User: An exposed phenylalanine stands out on a helix of my target, a DUF3368 domain-containing protein from the Bacteroidota/Chlorobiota group. How does this 78-residue minibinder meet it?

Target: MIVVSDTSVIGNLLMVDKLHLLNALFEKVIIPDKVADELSALETFGYNVDNIFQAEIISVRSVKNREKVESLLEELDPGESEAIVLALELDIPLLLIDEKTGRAKAEELGIEVTGLLGILLRAKAKGSIPALKPIVDSLISDAKFFINDKLYKSVLLKARED

Starting binder: MTIDERALKAIKIVAFYFLNYPLYLDKKEKEEVMAKIRKFFKGELSDEEKEELIKELEEIIERMQKTMIEKGEENDHV

Folding the sequences together gives this model.
């Protein structure tokens, strides 16, 4: 399966040292130039961003329809705008994205979305991780990942870790 | 914790906010903080300057948390 990704899913996986889960789930993860730029900025915070760009699974592509990107910039940030337009241009039906406004826009345009928690659920279902609870708890405590109690319990129930 | 460990912890949390919520921070403040973080990693900050950086980062974290709660930006999807 080939997917397009926004910045935050890849960045969060890097921050918790779980970027390798993408290899277990996808054949290729395509990111637009602006998402690559945003991920590169993580070097300022002490992360080794070479792990992203040296991974064979991750491929950078330039968006051609700059007018469509510009129209989306009224509501979305640049990475989200480029990722949505790139998914449309490449006829890729799945976008990795967590930001609410970007998810809603992608769905309006007929693009299926999944986020960080969806990636962890898929990874457990494939046996790539033994449990998602430690990873989610680390995101909450160490990165202040803001999740409501209902969703937290629901995700653990789906993973059979309640 | 050592002062360096405290700074790294705060930096990691701010990295998460800069990654996930870029539209909520003033551009000038973001650039000024990133410049100080670069100096931290280059070893160019005194212990006093490191304490000041930690305080600034903790203030940013607190403001971002309040903003997220007020706007209802908690994650509610998979």
């Amino acid at each position: 399966m080939i997917v397009v990704s926004d910045t935050s899913v890849i960045g969060n996986l890097l921050m918790v040292d779980k970027l390798h889960l993408l290899n277990a789930l996808f054949e290729k993860v395509i990111i637009p130039d602006k998402v690559a730029d945003e991920l590169s900025a993580l070097e300022t915070f002490g992360y080794n961003v070479d792990n992203i760009f040296q991974a064979e699974i991750i491929s950078v592509r330039s968006v051609k329809n700059r007018e469509k990107v510009e129209s989306l910039l009224e509501e979305l940030d640049p990475g989200e705008s480029e990722a949505i337009v790139l998914a449309l241009e490449l006829d890729i039906p799945l976008l990795l994205i967590d930001e609410k406004t970007g998810r809603a826009k992608a769905e309006e345009l007929g693009i299926e979305v999944t986020g960080l928690l969806g990636i962890l659920l898929r990874a457990k279902a494939k046996g790539s991780i033994p449990a998602l609870k430690p990873i989610v708890d680390s995101l909450i405590s160490d990165a202040k990942f803001f999740i409501n109690d209902k969703l937290y319990k629901s995700v653990l129930l789906k993973a059979r870790e309640d | 914790m050592t002062i360096d460990e405290r700074a790294l912890k705060a930096i990691k949390i701010v990295a998460f906010y800069f990654l996930n919520y870029p539209l909520y921070l003033d551009k000038k403040e973001k650039e000024e903080v990133m410049a100080k973080i670069r100096k931290f990693f280059k070893g160019e900050l005194s212990d006093e300057e490191k304490e000041e950086l930690i305080k600034e980062l903790e203030e940013i974290i607190e403001r971002m948390q309040k903003t997220m709660i007020e706007k209802g930006e908690e994650n509610d999807h998979v």

Advisor: That residue, target F45, nestles between the binder's first two helices. Binder F16 and L19 lie near target N12, while the binder's tail runs past target D98, K100 and F146. All structures and binding effects here are computed, not measured, and may be mistaken.

User: What does Y17V do in the binder's first helix?

Advisor: It is predicted to strengthen binding, so this mutant becomes the incumbent, the design that further mutations build on. Tyrosine rests against target K144, whereas valine has no lasting partner. Neighboring binder F16 trades target F145 for L139, but the contacts offer no clear explanation.

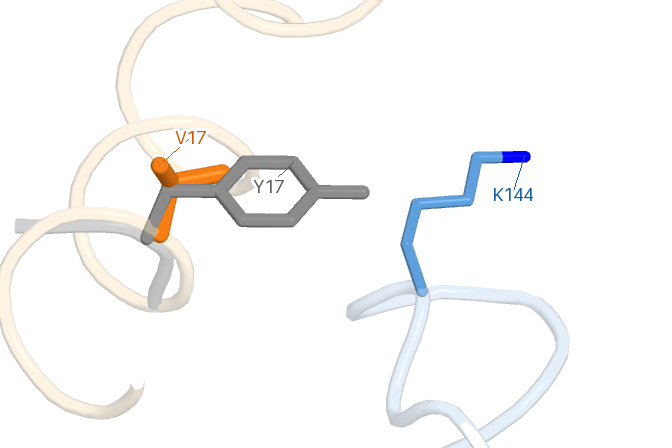
Y17V near target K144, with the old side chain gray, the new one orange and target residues blue. These views use one predicted model apiece and draw its polar contacts as dashes; the discussion ignores those that don't recur across predictions.

User: And F41K with E74N?

Advisor: The pair is predicted to weaken binding. On the binder's second helix, F41 covers target F45 and G46, while lysine only grazes that area. In the tail, N74 gains a hydrogen bond to target N148, which perhaps cannot repay the lost aromatic packing.

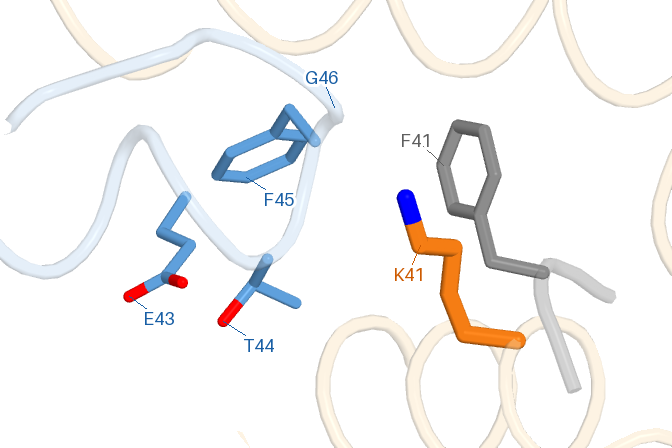
F41K beside target E43, T44, F45 and G46.

User: What about F41Y with E73R?

Advisor: Predicted binding is about the same, and the incumbent stays. Tyrosine keeps a ring against target F45 and G46, adding a hydrogen bond to the F45 backbone with no evident net benefit. Binder R73 finds no stable partner.

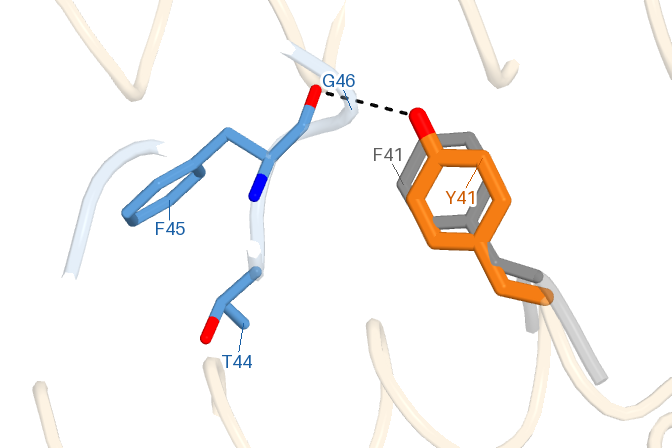
F41Y with target T44, F45 and G46.

User: How do A15I and F16R fare?

Advisor: They are predicted to weaken binding greatly. Binder I15 still meets target F45, but binder I11 and F18 lose it. Arginine gives up phenylalanine's contacts with target N12 and L139, and hydrogen-bonds to target Y47 and the D142 backbone. Either crowding at 15 or a charge in a greasy pocket could be responsible.

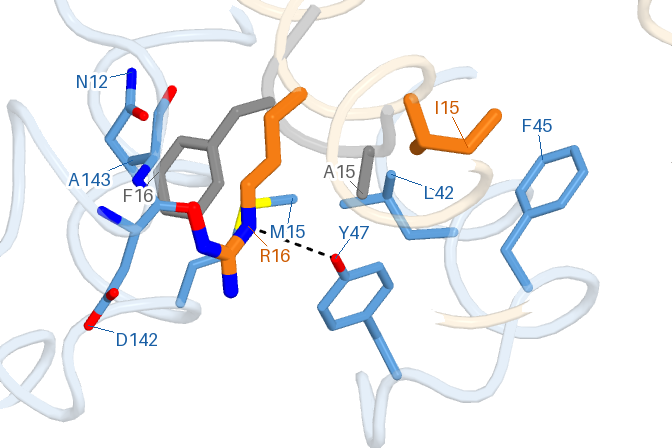
F16R and A15I among target residues including M15, F45, Y47 and D142.

User: Does N75D alone matter?

Advisor: It leaves predicted binding essentially unchanged. This tail asparagine touches target F145 and hydrogen-bonds to the F146 backbone, while aspartate merely brushes target K100. That suggests asparagine contributes little here.

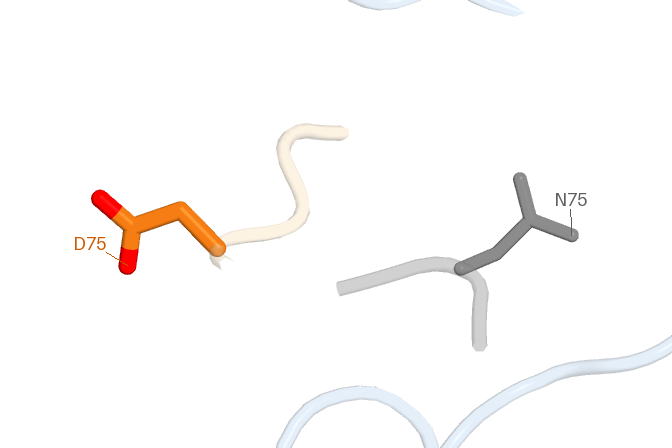
N75D, with the old binder overlaid on the new pose.

User: Suppose F41Y, Q65E and N75K come together?

Advisor: Predicted binding holds level, so none is kept. Binder Y41 again bonds to the target F45 backbone, and E65, on the third helix, meets target F146. Lysine drops asparagine's contacts with target F145 and F146. Gains and losses may cancel, or all be small.

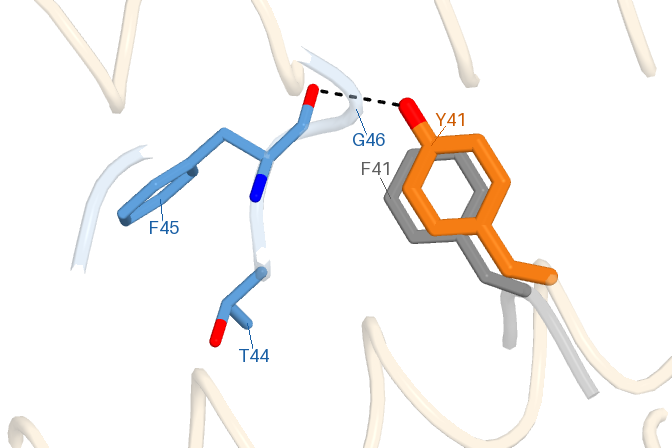
F41Y in this mutant, near target T44, F45 and G46.

User: What happens with I11M and D76Q?

Advisor: This mutant is predicted to weaken binding. Isoleucine sits against target F45, which the more flexible methionine scarcely reaches. Glutamine turns a faint contact with target N148 into a hydrogen bond, but binder H77 loses one to target D98. Either site could carry the cost.

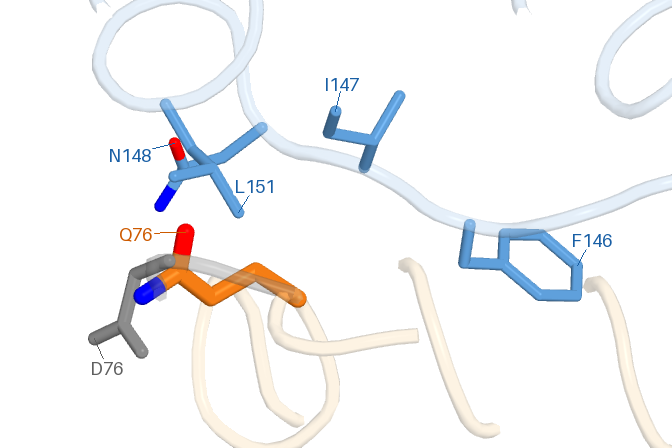
D76Q near target F146, I147, N148 and L151, with the old binder overlaid on the new pose.

User: And L23K, M68L and N75Y?

Advisor: Together they are predicted to strengthen binding, and all three enter the incumbent. Binder loop residue 23 exchanges contact with target D77 for a salt bridge to E99. Binder L68 keeps methionine's place on target F146. Tyrosine reaches beyond target F145 to D98 and I147, and its backbone pairs with those of target F146 and N148. Charge pairing and a better-seated tail are both plausible causes, though neither is isolated.

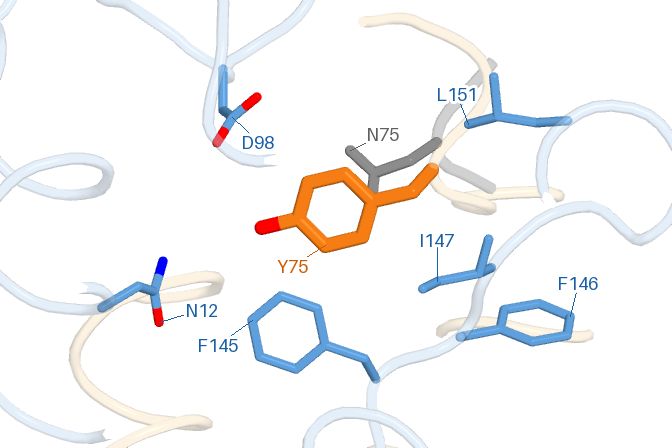
N75Y among target residues including D98, F145, F146 and I147.

User: What of L19Y, E73L and Y75M?

Advisor: These are predicted to weaken binding sharply. Binder residue 19 loses target N12 while gaining T7 and L42, and binder I37 and R38 leave target T44. Binder M75 retains the backbone pairing, and L73 holds nothing consistently. A bulky ring at 19 may shift the helices, or the ring at 75 may be missed.

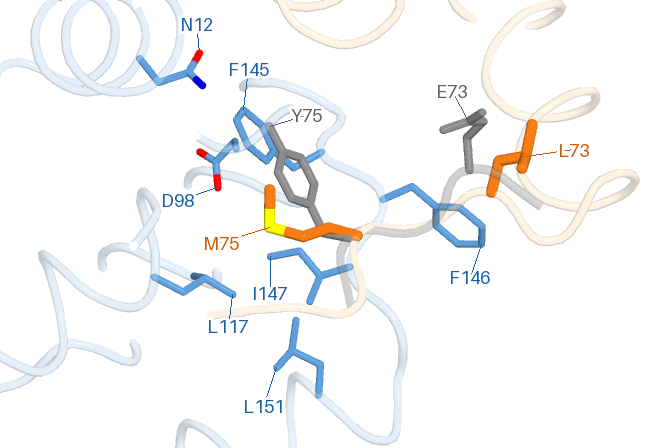
Y75M and E73L with target residues including D98, L117, F145 and L151.

User: How about F18Y, E52K and E74W?

Advisor: No real change in binding is predicted, and the incumbent stands. Binder Y18 keeps target F45, and position 52 stays off the interface. Tryptophan loses glutamate's hydrogen bond to target N148 but still lies on F146 and N148. Its bond to target K100 uses the backbone, which may explain the tolerance.

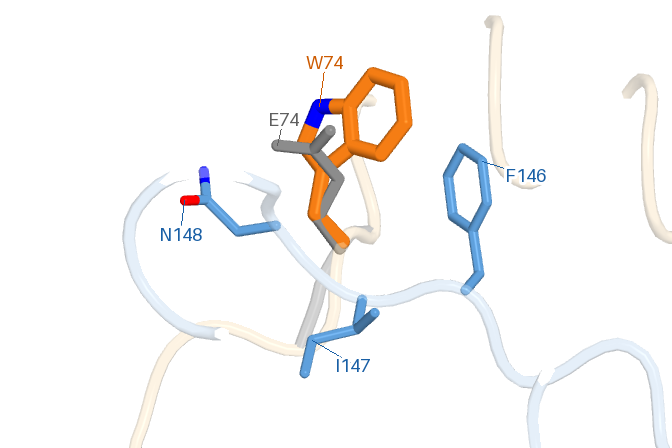
E74W beside target F146, I147 and N148.

User: What do I11R, F16L and F41I do?

Advisor: The trio is predicted to weaken binding by a wide margin. Binder L16 loses target N12 and V16, and binder I41 meets target T44 instead of F45 and G46. Arginine keeps contact with target F45 and bonds to its backbone. Removing two aromatic rings probably hurts, though the arginine may contribute.

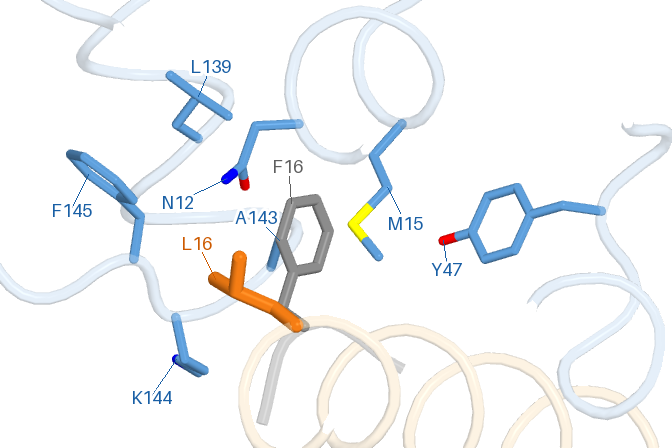
F16L amid target residues including N12, M15, A143 and F145.

User: What if V17Y restores the tyrosine?

Advisor: Predicted binding hardly moves, so valine remains. Tyrosine only skims target K144, and binder F16 loses target N12, M15 and V16. Valine's earlier advantage seems to depend on the surrounding sequence.

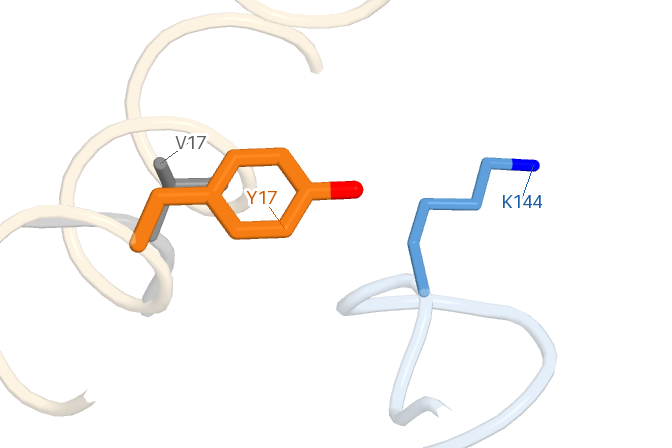
V17Y next to target K144.

User: And K9A with K30M?

Advisor: They are predicted to strengthen binding, giving a new incumbent. Neither lysine holds the target, and their replacements barely do: A9 on the first helix approaches target D142, and M30 on the second approaches target F45. The benefit may be indirect, since binder K12, I13 and F16 gain target D142, A143 and L139, respectively, although other contacts lapse.

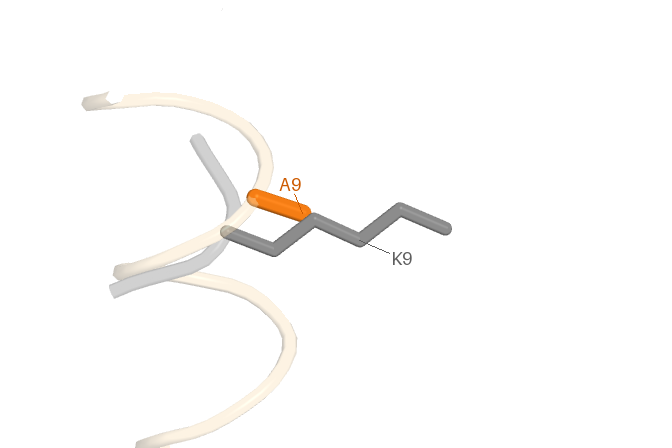
K9A, with no target residue near enough to draw.

User: How does a mutant with V14W, I69V and H77N compare?

Advisor: It is predicted to weaken binding severely. Binder N77 keeps a bond to the target D98 backbone but loses histidine's bond to the carboxylate. Binder V69 still meets target F146. Tryptophan presses on target F45, which valine only grazes, and the first helix loses target L139, D142 and A143. A displaced helix or a looser tail could explain it.

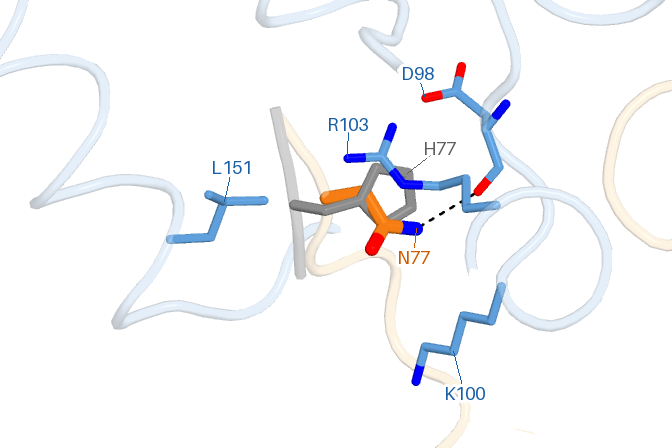
H77N with target D98, K100, R103 and L151.

User: What about I13A and D76E?

Advisor: Binding is predicted to weaken. Alanine largely gives up isoleucine's packing against target A143 and K144. Glutamate keeps aspartate's charge yet loses its salt bridge to target K100, as binder G72 and E74 lose their backbone bonds there. Side-chain length may matter at both positions.

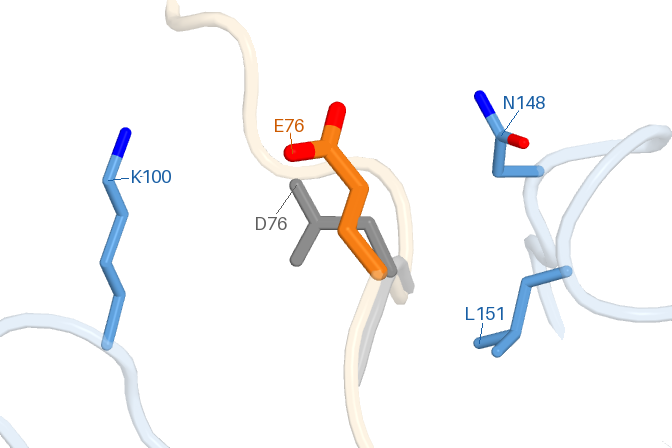
D76E near target K100, N148 and L151.

User: And L19F with Y75K?

Advisor: This combination is also predicted to weaken binding. Binder residue 19 moves from target S8, G11 and N12 toward M15, A41 and F45. Lysine loses tyrosine's hydrogen bonds and its packing against target L117 and F145. A charged chain probably suits that nonpolar patch poorly, but the two effects cannot be separated.

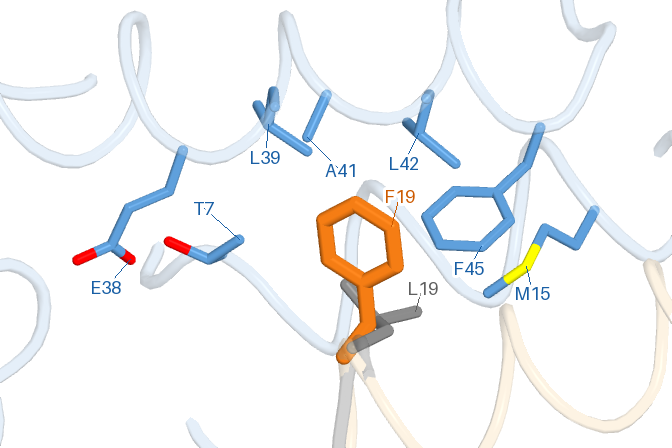
L19F among target residues including T7, M15, L42 and F45.

User: Which design ranks highest overall?

Advisor: The incumbent carrying K9A, Y17V, L23K, K30M, M68L and N75Y, which together are predicted to strengthen binding greatly over the start, with a confidently modelled interface.

Final binder: MTIDERALAAIKIVAFVFLNYPKYLDKKEMEEVMAKIRKFFKGELSDEEKEELIKELEEIIERMQKTLIEKGEEYDHV

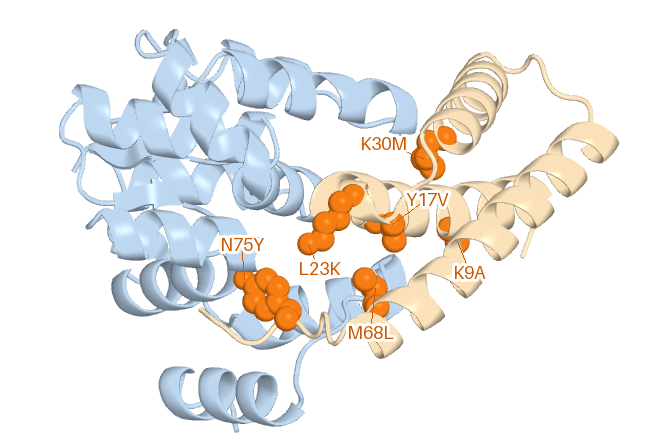
The final complex, with the target pale blue, the binder pale orange and side chains differing from the start as orange spheres.

User: So what does this target want from a binder?

Advisor: The predictions favor a nonpolar collar around target F45, including binder I11, a small A15, and phenylalanine or tyrosine at 18 and 41. Alongside it, they favor binder F16 against target M15 and A143, I13 against target K144, and leucine at 19 beside target G11.

In the tail, they favor Y75 for combined packing and hydrogen bonding, D76 for target K100, and H77 for target D98. Binder K23 complements target E99.

Mutants fare worse with lysine or isoleucine at binder position 41, no ring at 16, added bulk at 14, 15 or 19, or replacements for Y75, D76 or H77. Those mutations all come in combinations, so each individual warning is an inference.